Researcher: The target is glutathione peroxidase from Agaricomycetes: MAAKDLVESAIQENKVTVFSKSFCPYCKAAKSLFATNFPDVKLTVYELDQRDDGGDIQSYLAEKTGQRTVPNIFINQKHIGGNDSVQALHKKGELATLVA

The starting nanobody, numbered sequentially along its chain, is: QVQLVETGGGLVQPGGSLRLSCAASGFILSDHDMGWARQVPGKGLEWVSYILKTGFIDYQDSVKGRFTISRDNAKSTVYLQMNSLKPEDTAVYYCATLSPSFDEPFGMDSWGQGTQVTVSS

This is the structural model for those sequences.
């Protein structure tokens, strides 16, 4: 499966999609925010460091969004950004609205 | 310019404790995400702990429960308290700033000169 098809299907089929690296503290911080504050919201997580196609996925995400960094987060098919983006939205109360 | 100076290393017996200090200058510590890495003889560089400016803290599995990272922003200092030390903890320990791009090994981009920790009976 080509990286484009995998990414587009994941985003289309899931409410929250997180492209992540398992050792990255920013990725862990974002996942923790969701787990703590929205435990009933399903996160679909792709750990790019644990996949043979991880580099291809990351390259496609950079082409699609302009963001090469992780975490790379999508909610309701919209590109949200990284950890700083979801933390900021949560602080403003807007993340709850997005995941509702 | 960013400068990081590690102190507090030394020789210690297994089961002992050490507290490492990382004195930071040339930037405001509270604005930066920080971490510790170590260069293990014969094995290479590995991350040890992260402390983000938001308060998020993480540890490598092999040191969880034994090591504690902290920071004192007023003193511009990051600490690593190391308890229950083992021979495999022997390494040169480095303090570092984290890169927002997280592209460098373990996301670290500005490094100190390191301090030697030797755990030997």
């Amino acid at each position: 499966m080509a990286a484009k098809d995998l990414v587009e299907s994941a985003i289309q089929e899931n409410k929250v999609t997180v492209f992540s690296k398992s050792f990255c503290p920013y990725c862990k911080a974002a996942k923790s925010l969701f787990a703590t504050n929205f435990p009933d919201v399903k996160l679909t997580v792709y750990e790019l460091d644990q996949r043979d196609d991880g580099g291809d996925i990351q390259s496609y995400l950079a082409e699609k969004t302009g963001q090469r960094t992780v975490p790379n987060i999508f909610i309701n098919q919209k590109h949200i950004g990284g950890n700083d983006s979801v933390q900021a939205l949560h602080k403003k109360g807007e993340l709850a609205t997005l995941v509702a | 310019q960013v400068q990081l100076v590690e102190t507090g290393g030394g020789l210690v017996q297994p089961g002992g404790s050490l507290r490492l200090s990382c004195a930071a200058s040339g930037f405001i510590l509270s604005d930066h995400d920080m971490g510790w890495a170590r260069q293990v003889p014969g094995k290479g560089l590995e991350w040890v702990s992260y402390i983000l400016k938001t308060g998020f803290i993480d540890y490598q599995d092999s040191v969880k429960g034994r090591f504690t990272i902290s920071r004192d922003n007023a003193k511009s200092t990051v600490y690593l308290q190391m308890n229950s030390l083992k021979p495999e903890d022997t390494a040169v320990y480095y303090c570092a700033t984290l890169s927002p791009s997280f592209d460098e090994p373990f996301g670290m981009d500005s490094w100190g000169q390191g301090t030697q920790v030797t755990v030997s009976s």

Modeller: All structures and effects here are a model's predictions, plausible but unverified by measurement.

Researcher: What happens with serine in place of the binder's Leu52 and methionine in place of Phe102?

Modeller: The pair is predicted to be damaging. Leu52 in CDR2 and Phe102 in CDR3 both rest against the target's Pro25 and Tyr26, and Phe102 also covers Phe23 and Cys24. The variant finds no reliable pose, possibly because it loses nonpolar cover there.

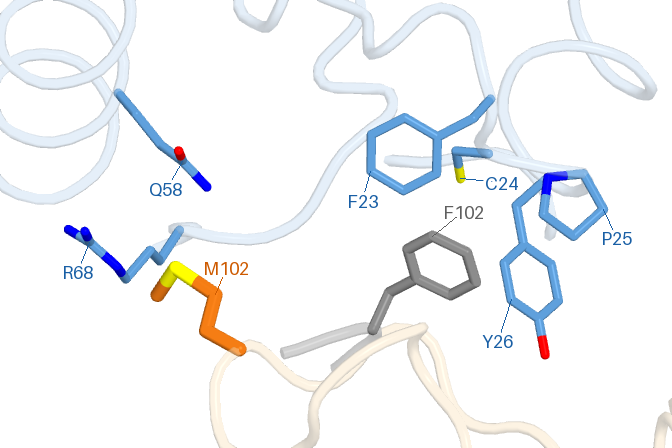
Methionine in place of Phe102 near target Phe23, Pro25 and Tyr26, with old side chains gray, new ones orange and target residues blue. Dashes in these pictures mark polar contacts in a single prediction; the discussion ignores those that don't recur across predictions.

Researcher: And asparagine in place of Asp58, with alanine in place of Pro100?

Modeller: These are predicted to be tolerated, without gain. Asn58 in CDR2 still lies against the target's Lys28 but gives up aspartate's salt bridge, which therefore seems dispensable. Pro100 in CDR3 only grazes target Thr69, so alanine loses little.

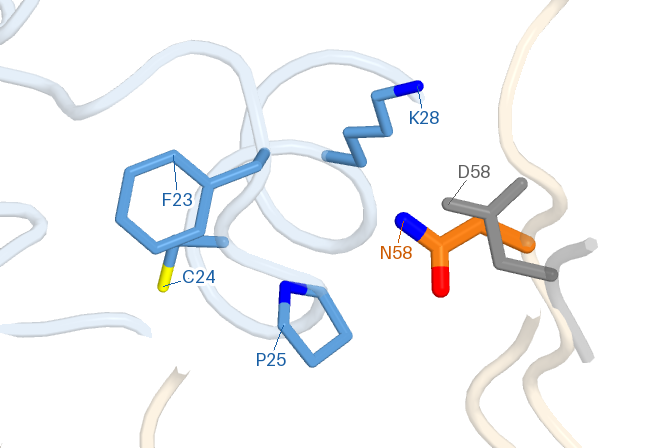
Asparagine in place of Asp58 near target Pro25 and Lys28.

Researcher: What about phenylalanine in place of Leu98 and glycine in place of Ser99?

Modeller: This variant underperforms in silico, with no dependable placement. Both original CDR3 residues brush the target's Tyr26, and Leu98 also brushes Pro25. Such light contacts don't explain the loss, though the loop's shape may change.

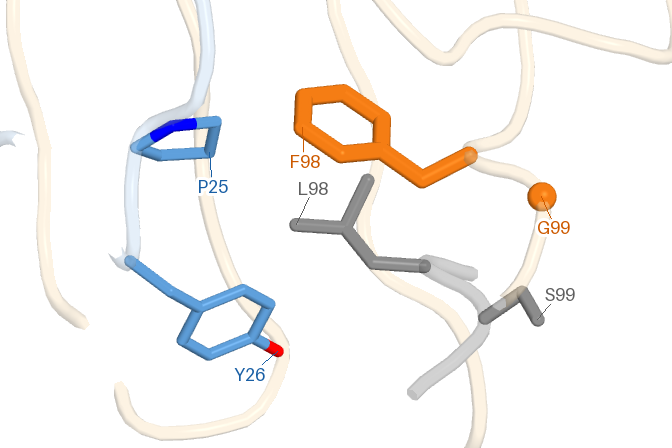
Phenylalanine in place of Leu98 and glycine in place of Ser99 near target Pro25 and Tyr26.

Researcher: Suppose the only replacement is phenylalanine in place of Asp58.

Modeller: The predicted effect is negative. The ring cannot form a salt bridge with target Lys28, and the pose becomes uncertain. Since the asparagine variant copes without that bridge, poor accommodation of the ring seems likelier than lost charge alone.

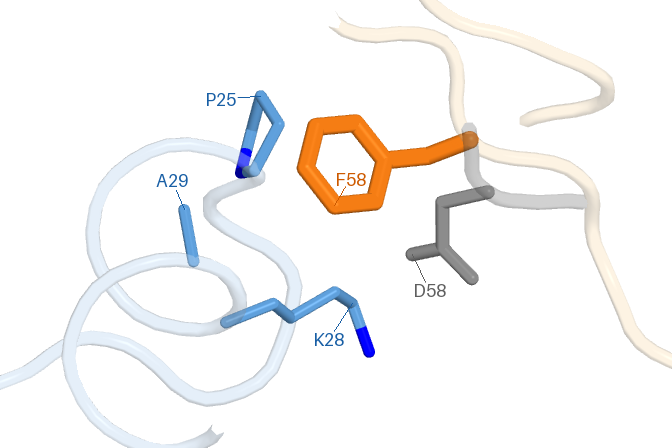
Phenylalanine in place of Asp58 near target Pro25, Lys28 and Ala29.

Researcher: How about tryptophan in place of Phe56, glutamate in place of Asp58 and leucine in place of Phe102?

Modeller: Together they are predicted to be harmless but no better. Trp56 in CDR2 keeps phenylalanine's contacts with target Pro25, Lys28 and Ala29. Glu58 hardly reaches Lys28, Leu102 moves to target Val70, and Leu52 leaves Pro25. In apparent compensation, the binder's Trp47 meets Lys28, Leu98 meets Pro25, and Tyr50 hydrogen-bonds to the Phe23 backbone.

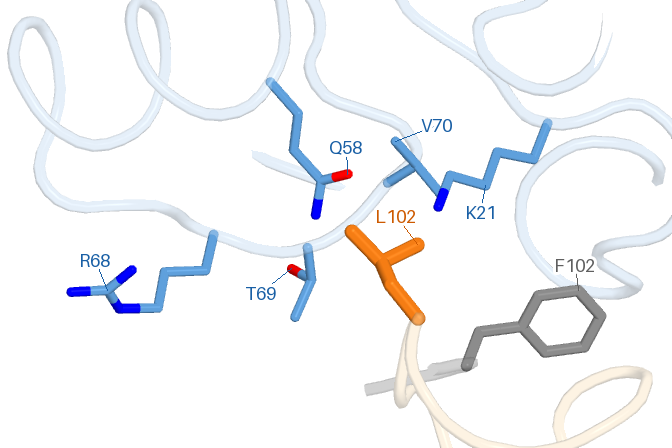
Leucine in place of Phe102 near target Thr69 and Val70, with the old binder laid onto the new pose.

Researcher: What does glutamate in place of Ser30 do?

Modeller: The predicted effect is neutral. Neither side chain at this CDR1 position keeps contact with the target, and the working design remains the starting one.

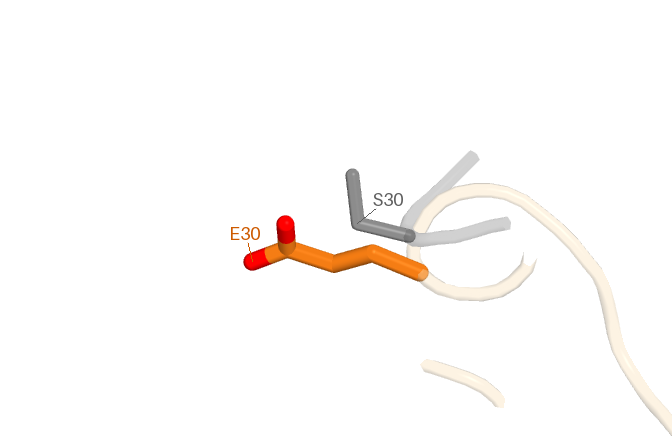
Glutamate in place of Ser30, with no target residue close enough to draw.

Researcher: And phenylalanine in place of Leu98, with isoleucine in place of Ser99?

Modeller: They are predicted to diminish binding. Light contacts around target Tyr26 give way to an unresolved pose. Both variants containing Phe98 fare poorly, which suggests crowding, but neither isolates it.

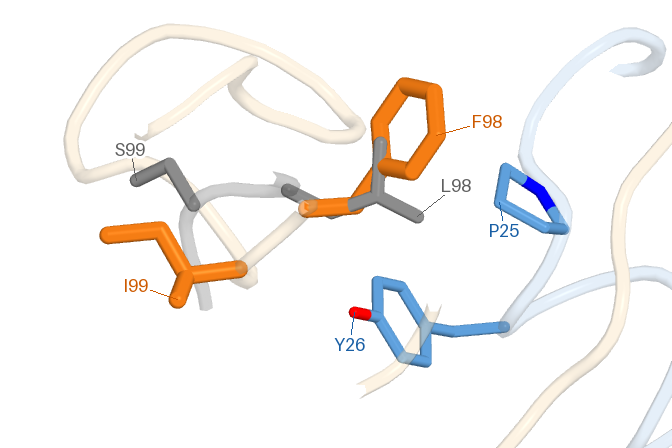
Phenylalanine in place of Leu98 and isoleucine in place of Ser99 near target Pro25 and Tyr26.

Researcher: What about asparagine in place of Asp33, valine in place of Tyr50 and tryptophan in place of Asp58?

Modeller: That set is predicted to be harmful. Originally, Asp33 in CDR1 hydrogen-bonds to target Tyr26, Tyr50 in CDR2 leans on Pro25, and Asp58 pairs with Lys28. With all three altered, no convincing pose emerges, and the cause can't be singled out.

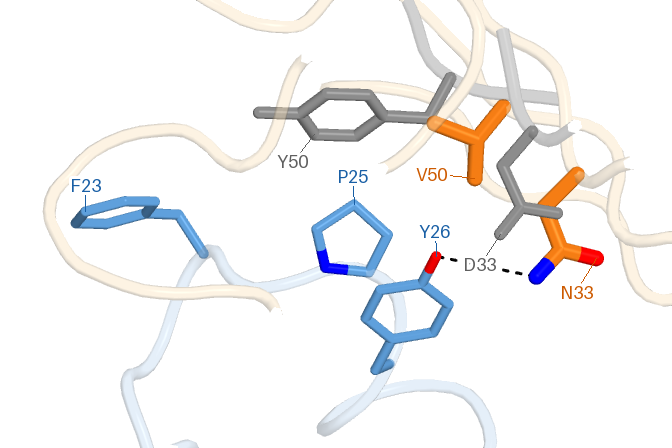
Asparagine in place of Asp33 and valine in place of Tyr50 near target Phe23, Pro25 and Tyr26.

Researcher: Take lysine in place of Tyr50, methionine in place of Leu98 and valine in place of Phe102.

Modeller: The combination underperforms in silico and has no clear placement. All three original residues touch target Pro25, Leu98 only lightly. Trading two rings for a charged chain and a short one plausibly suits that nonpolar surface poorly.

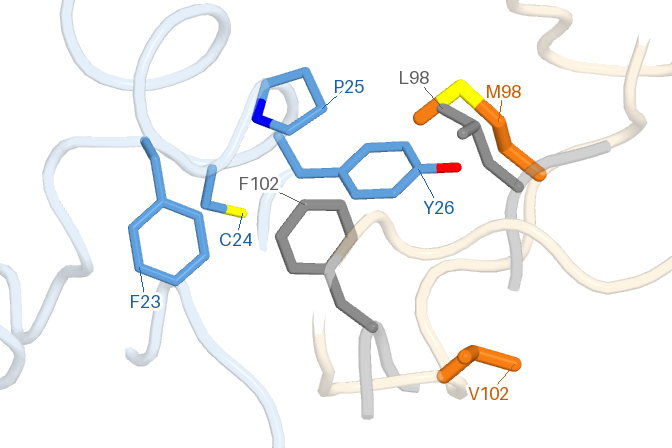
Valine in place of Phe102 and methionine in place of Leu98 near target Phe23, Pro25 and Tyr26.

Researcher: And isoleucine in place of Asp33, isoleucine in place of Leu52 and valine in place of Phe56?

Modeller: These are predicted to be damaging, leaving the pose in doubt. Ile33 cannot keep the hydrogen bond to target Tyr26, and the beta-branched residues at 52 and 56 may fit less well around Pro25.

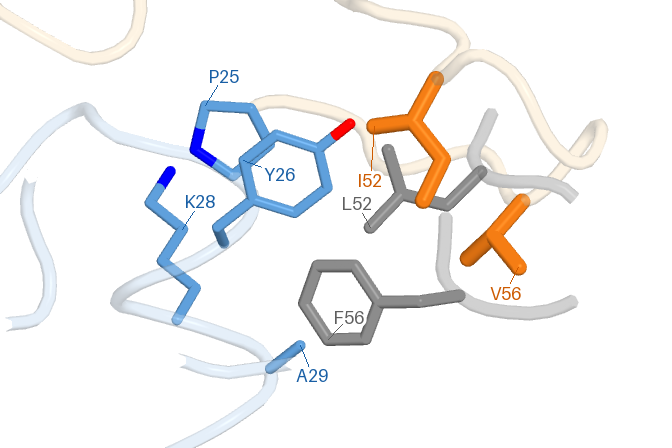
Isoleucine in place of Leu52 and valine in place of Phe56 near target Pro25, Tyr26, Lys28 and Ala29.

Researcher: What about leucine in place of Phe56?

Modeller: It is predicted to boost binding, and this variant becomes the working design. Phenylalanine presses on target Pro25, Lys28 and Ala29, whereas leucine just skims Pro25 and Ala29. Asp58 loses its packing on Lys28 but keeps the salt bridge. Meanwhile, the binder's Ser101 gains backbone hydrogen bonds to target Lys21 and Gln58 and rests against Arg68. The smaller side chain may let CDR3 seat better.

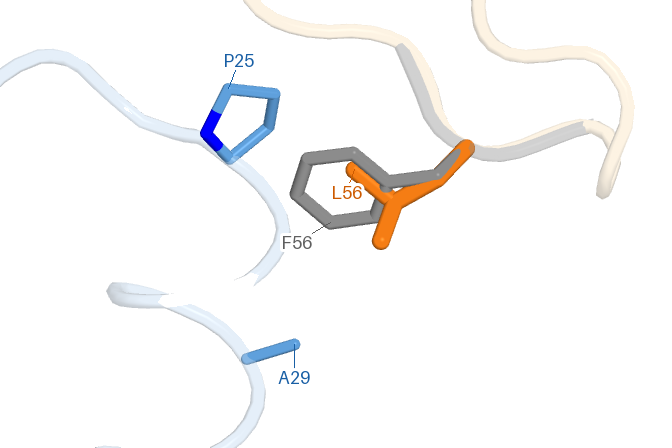
Leucine in place of Phe56 near target Pro25 and Ala29, with the old binder laid onto the new pose.

Researcher: With Leu56 present, how does phenylalanine in place of Asp58 fare?

Modeller: The predicted effect is strongly negative. The salt bridge to target Lys28 goes, and no stable placement is found. Leu56 alone apparently doesn't accommodate the ring.

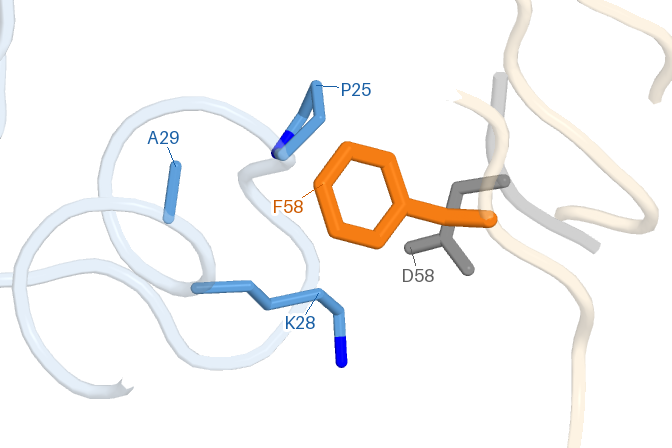
Phenylalanine in place of Asp58 near target Pro25, Lys28 and Ala29.

Researcher: And phenylalanine in place of Asp58 together with serine in place of Phe102?

Modeller: This variant outperforms the working design in silico and takes its place. Ser102 gives up phenylalanine's contacts with target Lys21, Phe23 through Tyr26, and Val70, and the pose shifts. Leu52 leaves Pro25 and Tyr26, and Ser101 loses its bond to Lys21. Now Phe58, Trp47 and Tyr50 lie against target Lys28, whose long hydrocarbon stem suits aromatic rings, and Tyr50 hydrogen-bonds to the Phe23 backbone. Only Ser102 separates this variant from the previous one, so shrinking that residue probably permits a pose in which Phe58 fits.

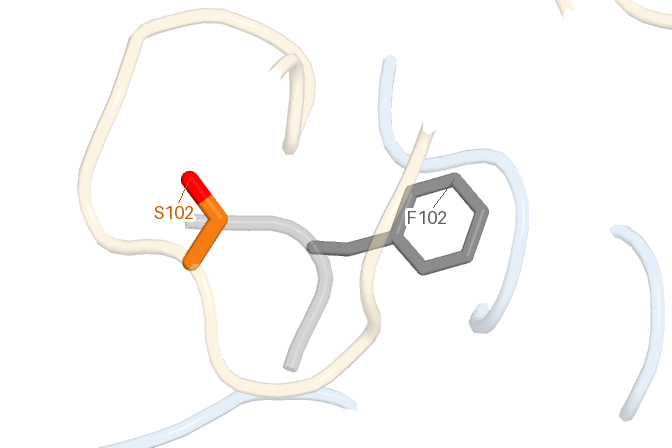
Serine in place of Phe102, with the old binder laid onto the new pose and no target residue close enough to draw.

Researcher: What about phenylalanine in place of Tyr50, isoleucine in place of Phe58 and isoleucine in place of Ser99?

Modeller: They are predicted to diminish binding sharply, with no trustworthy pose. Phe50 lacks the hydroxyl that bonds to the target's Phe23 backbone, and Ile58 offers Lys28 no flat ring. Either could matter, as could Ile99, although serine there scarcely touches target Tyr26.

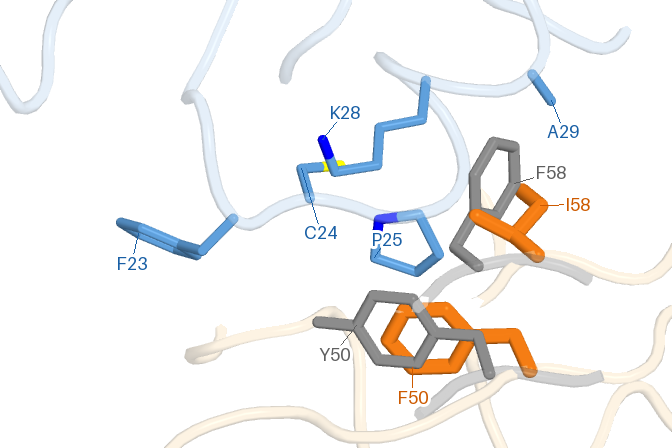
Isoleucine in place of Phe58 and phenylalanine in place of Tyr50 near target Phe23, Pro25 and Lys28.

Researcher: And glutamine in place of Leu56, valine in place of Phe58 and leucine in place of Phe106?

Modeller: The trio is predicted to be very harmful. In the working design these positions cover target Ala29, Lys28 and Phe23, respectively, with Phe106 reaching from CDR3. Making one polar and two smaller probably weakens that cover, and the variant has no settled pose.

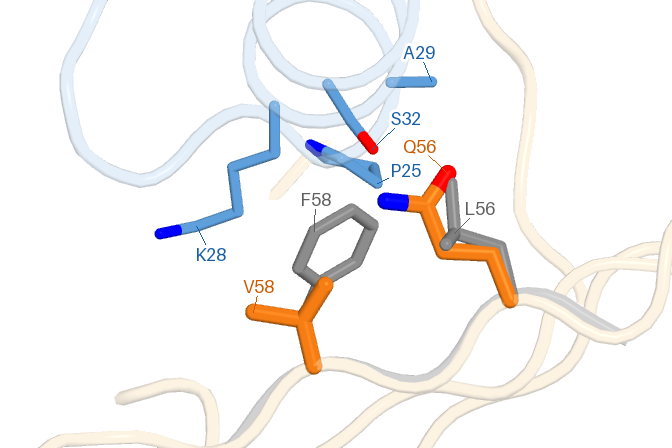
Glutamine in place of Leu56 and valine in place of Phe58 near target Lys28, Ala29 and Ser32, laid onto the earlier design's pose.

Researcher: What about glutamate in place of Ser30, aspartate in place of Ser101 and lysine in place of Pro105?

Modeller: These are predicted to be helpful and are carried forward. None of these positions had a lasting target contact, and now only Asp101 grazes target Thr69. However, the binder's unchanged Asp103 gains packing and a salt bridge with target Lys21, plus a hydrogen bond to Gln58. The two CDR3 replacements may reposition the loop, but no single replacement can be credited.

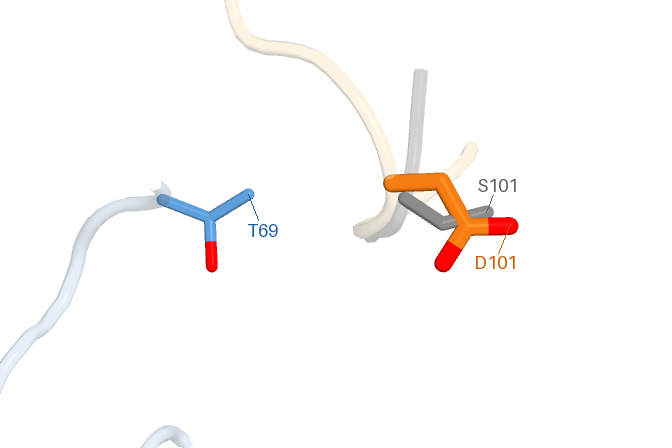
Aspartate in place of Ser101 near target Thr69.

Researcher: Which design is best overall?

Modeller: That last variant, which far outperforms the start in silico and has a confidently modelled interface. It carries Glu30, Leu56, Phe58, Asp101, Ser102 and Lys105: QVQLVETGGGLVQPGGSLRLSCAASGFILEDHDMGWARQVPGKGLEWVSYILKTGLIFYQDSVKGRFTISRDNAKSTVYLQMNSLKPEDTAVYYCATLSPDSDEKFGMDSWGQGTQVTVSS

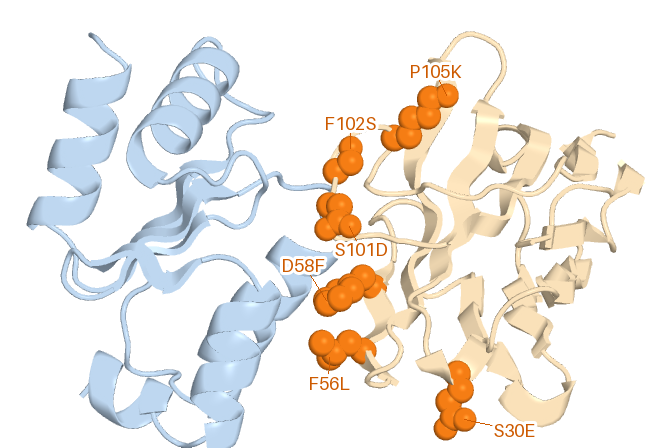
The final complex, with target pale blue, binder pale orange and side chains that differ from the start as orange spheres.

Researcher: What does this target want from a binder?

Modeller: The predictions favor nonpolar cover over the target's helical Pro25, Tyr26, Lys28 and Ala29 and the loop residue Phe23. On the binder, that means aromatics at 47, 50 and 58 around Lys28, leucine at 56 against Ala29, Phe106 against Phe23, and Leu98 and Pro100 against Tyr26. Polar anchors complete the interface: Asp33 to target Tyr26, the Tyr50 hydroxyl to the Phe23 backbone, and Asp103 to Lys21 and Gln58.

They disfavor Phe58 while Phe102 remains, whereas it works alongside the small Ser102. They also caution against phenylalanine at 98, replacing Asp33 or Tyr50, and branched aliphatic residues at 58, though that evidence comes only from combined replacements.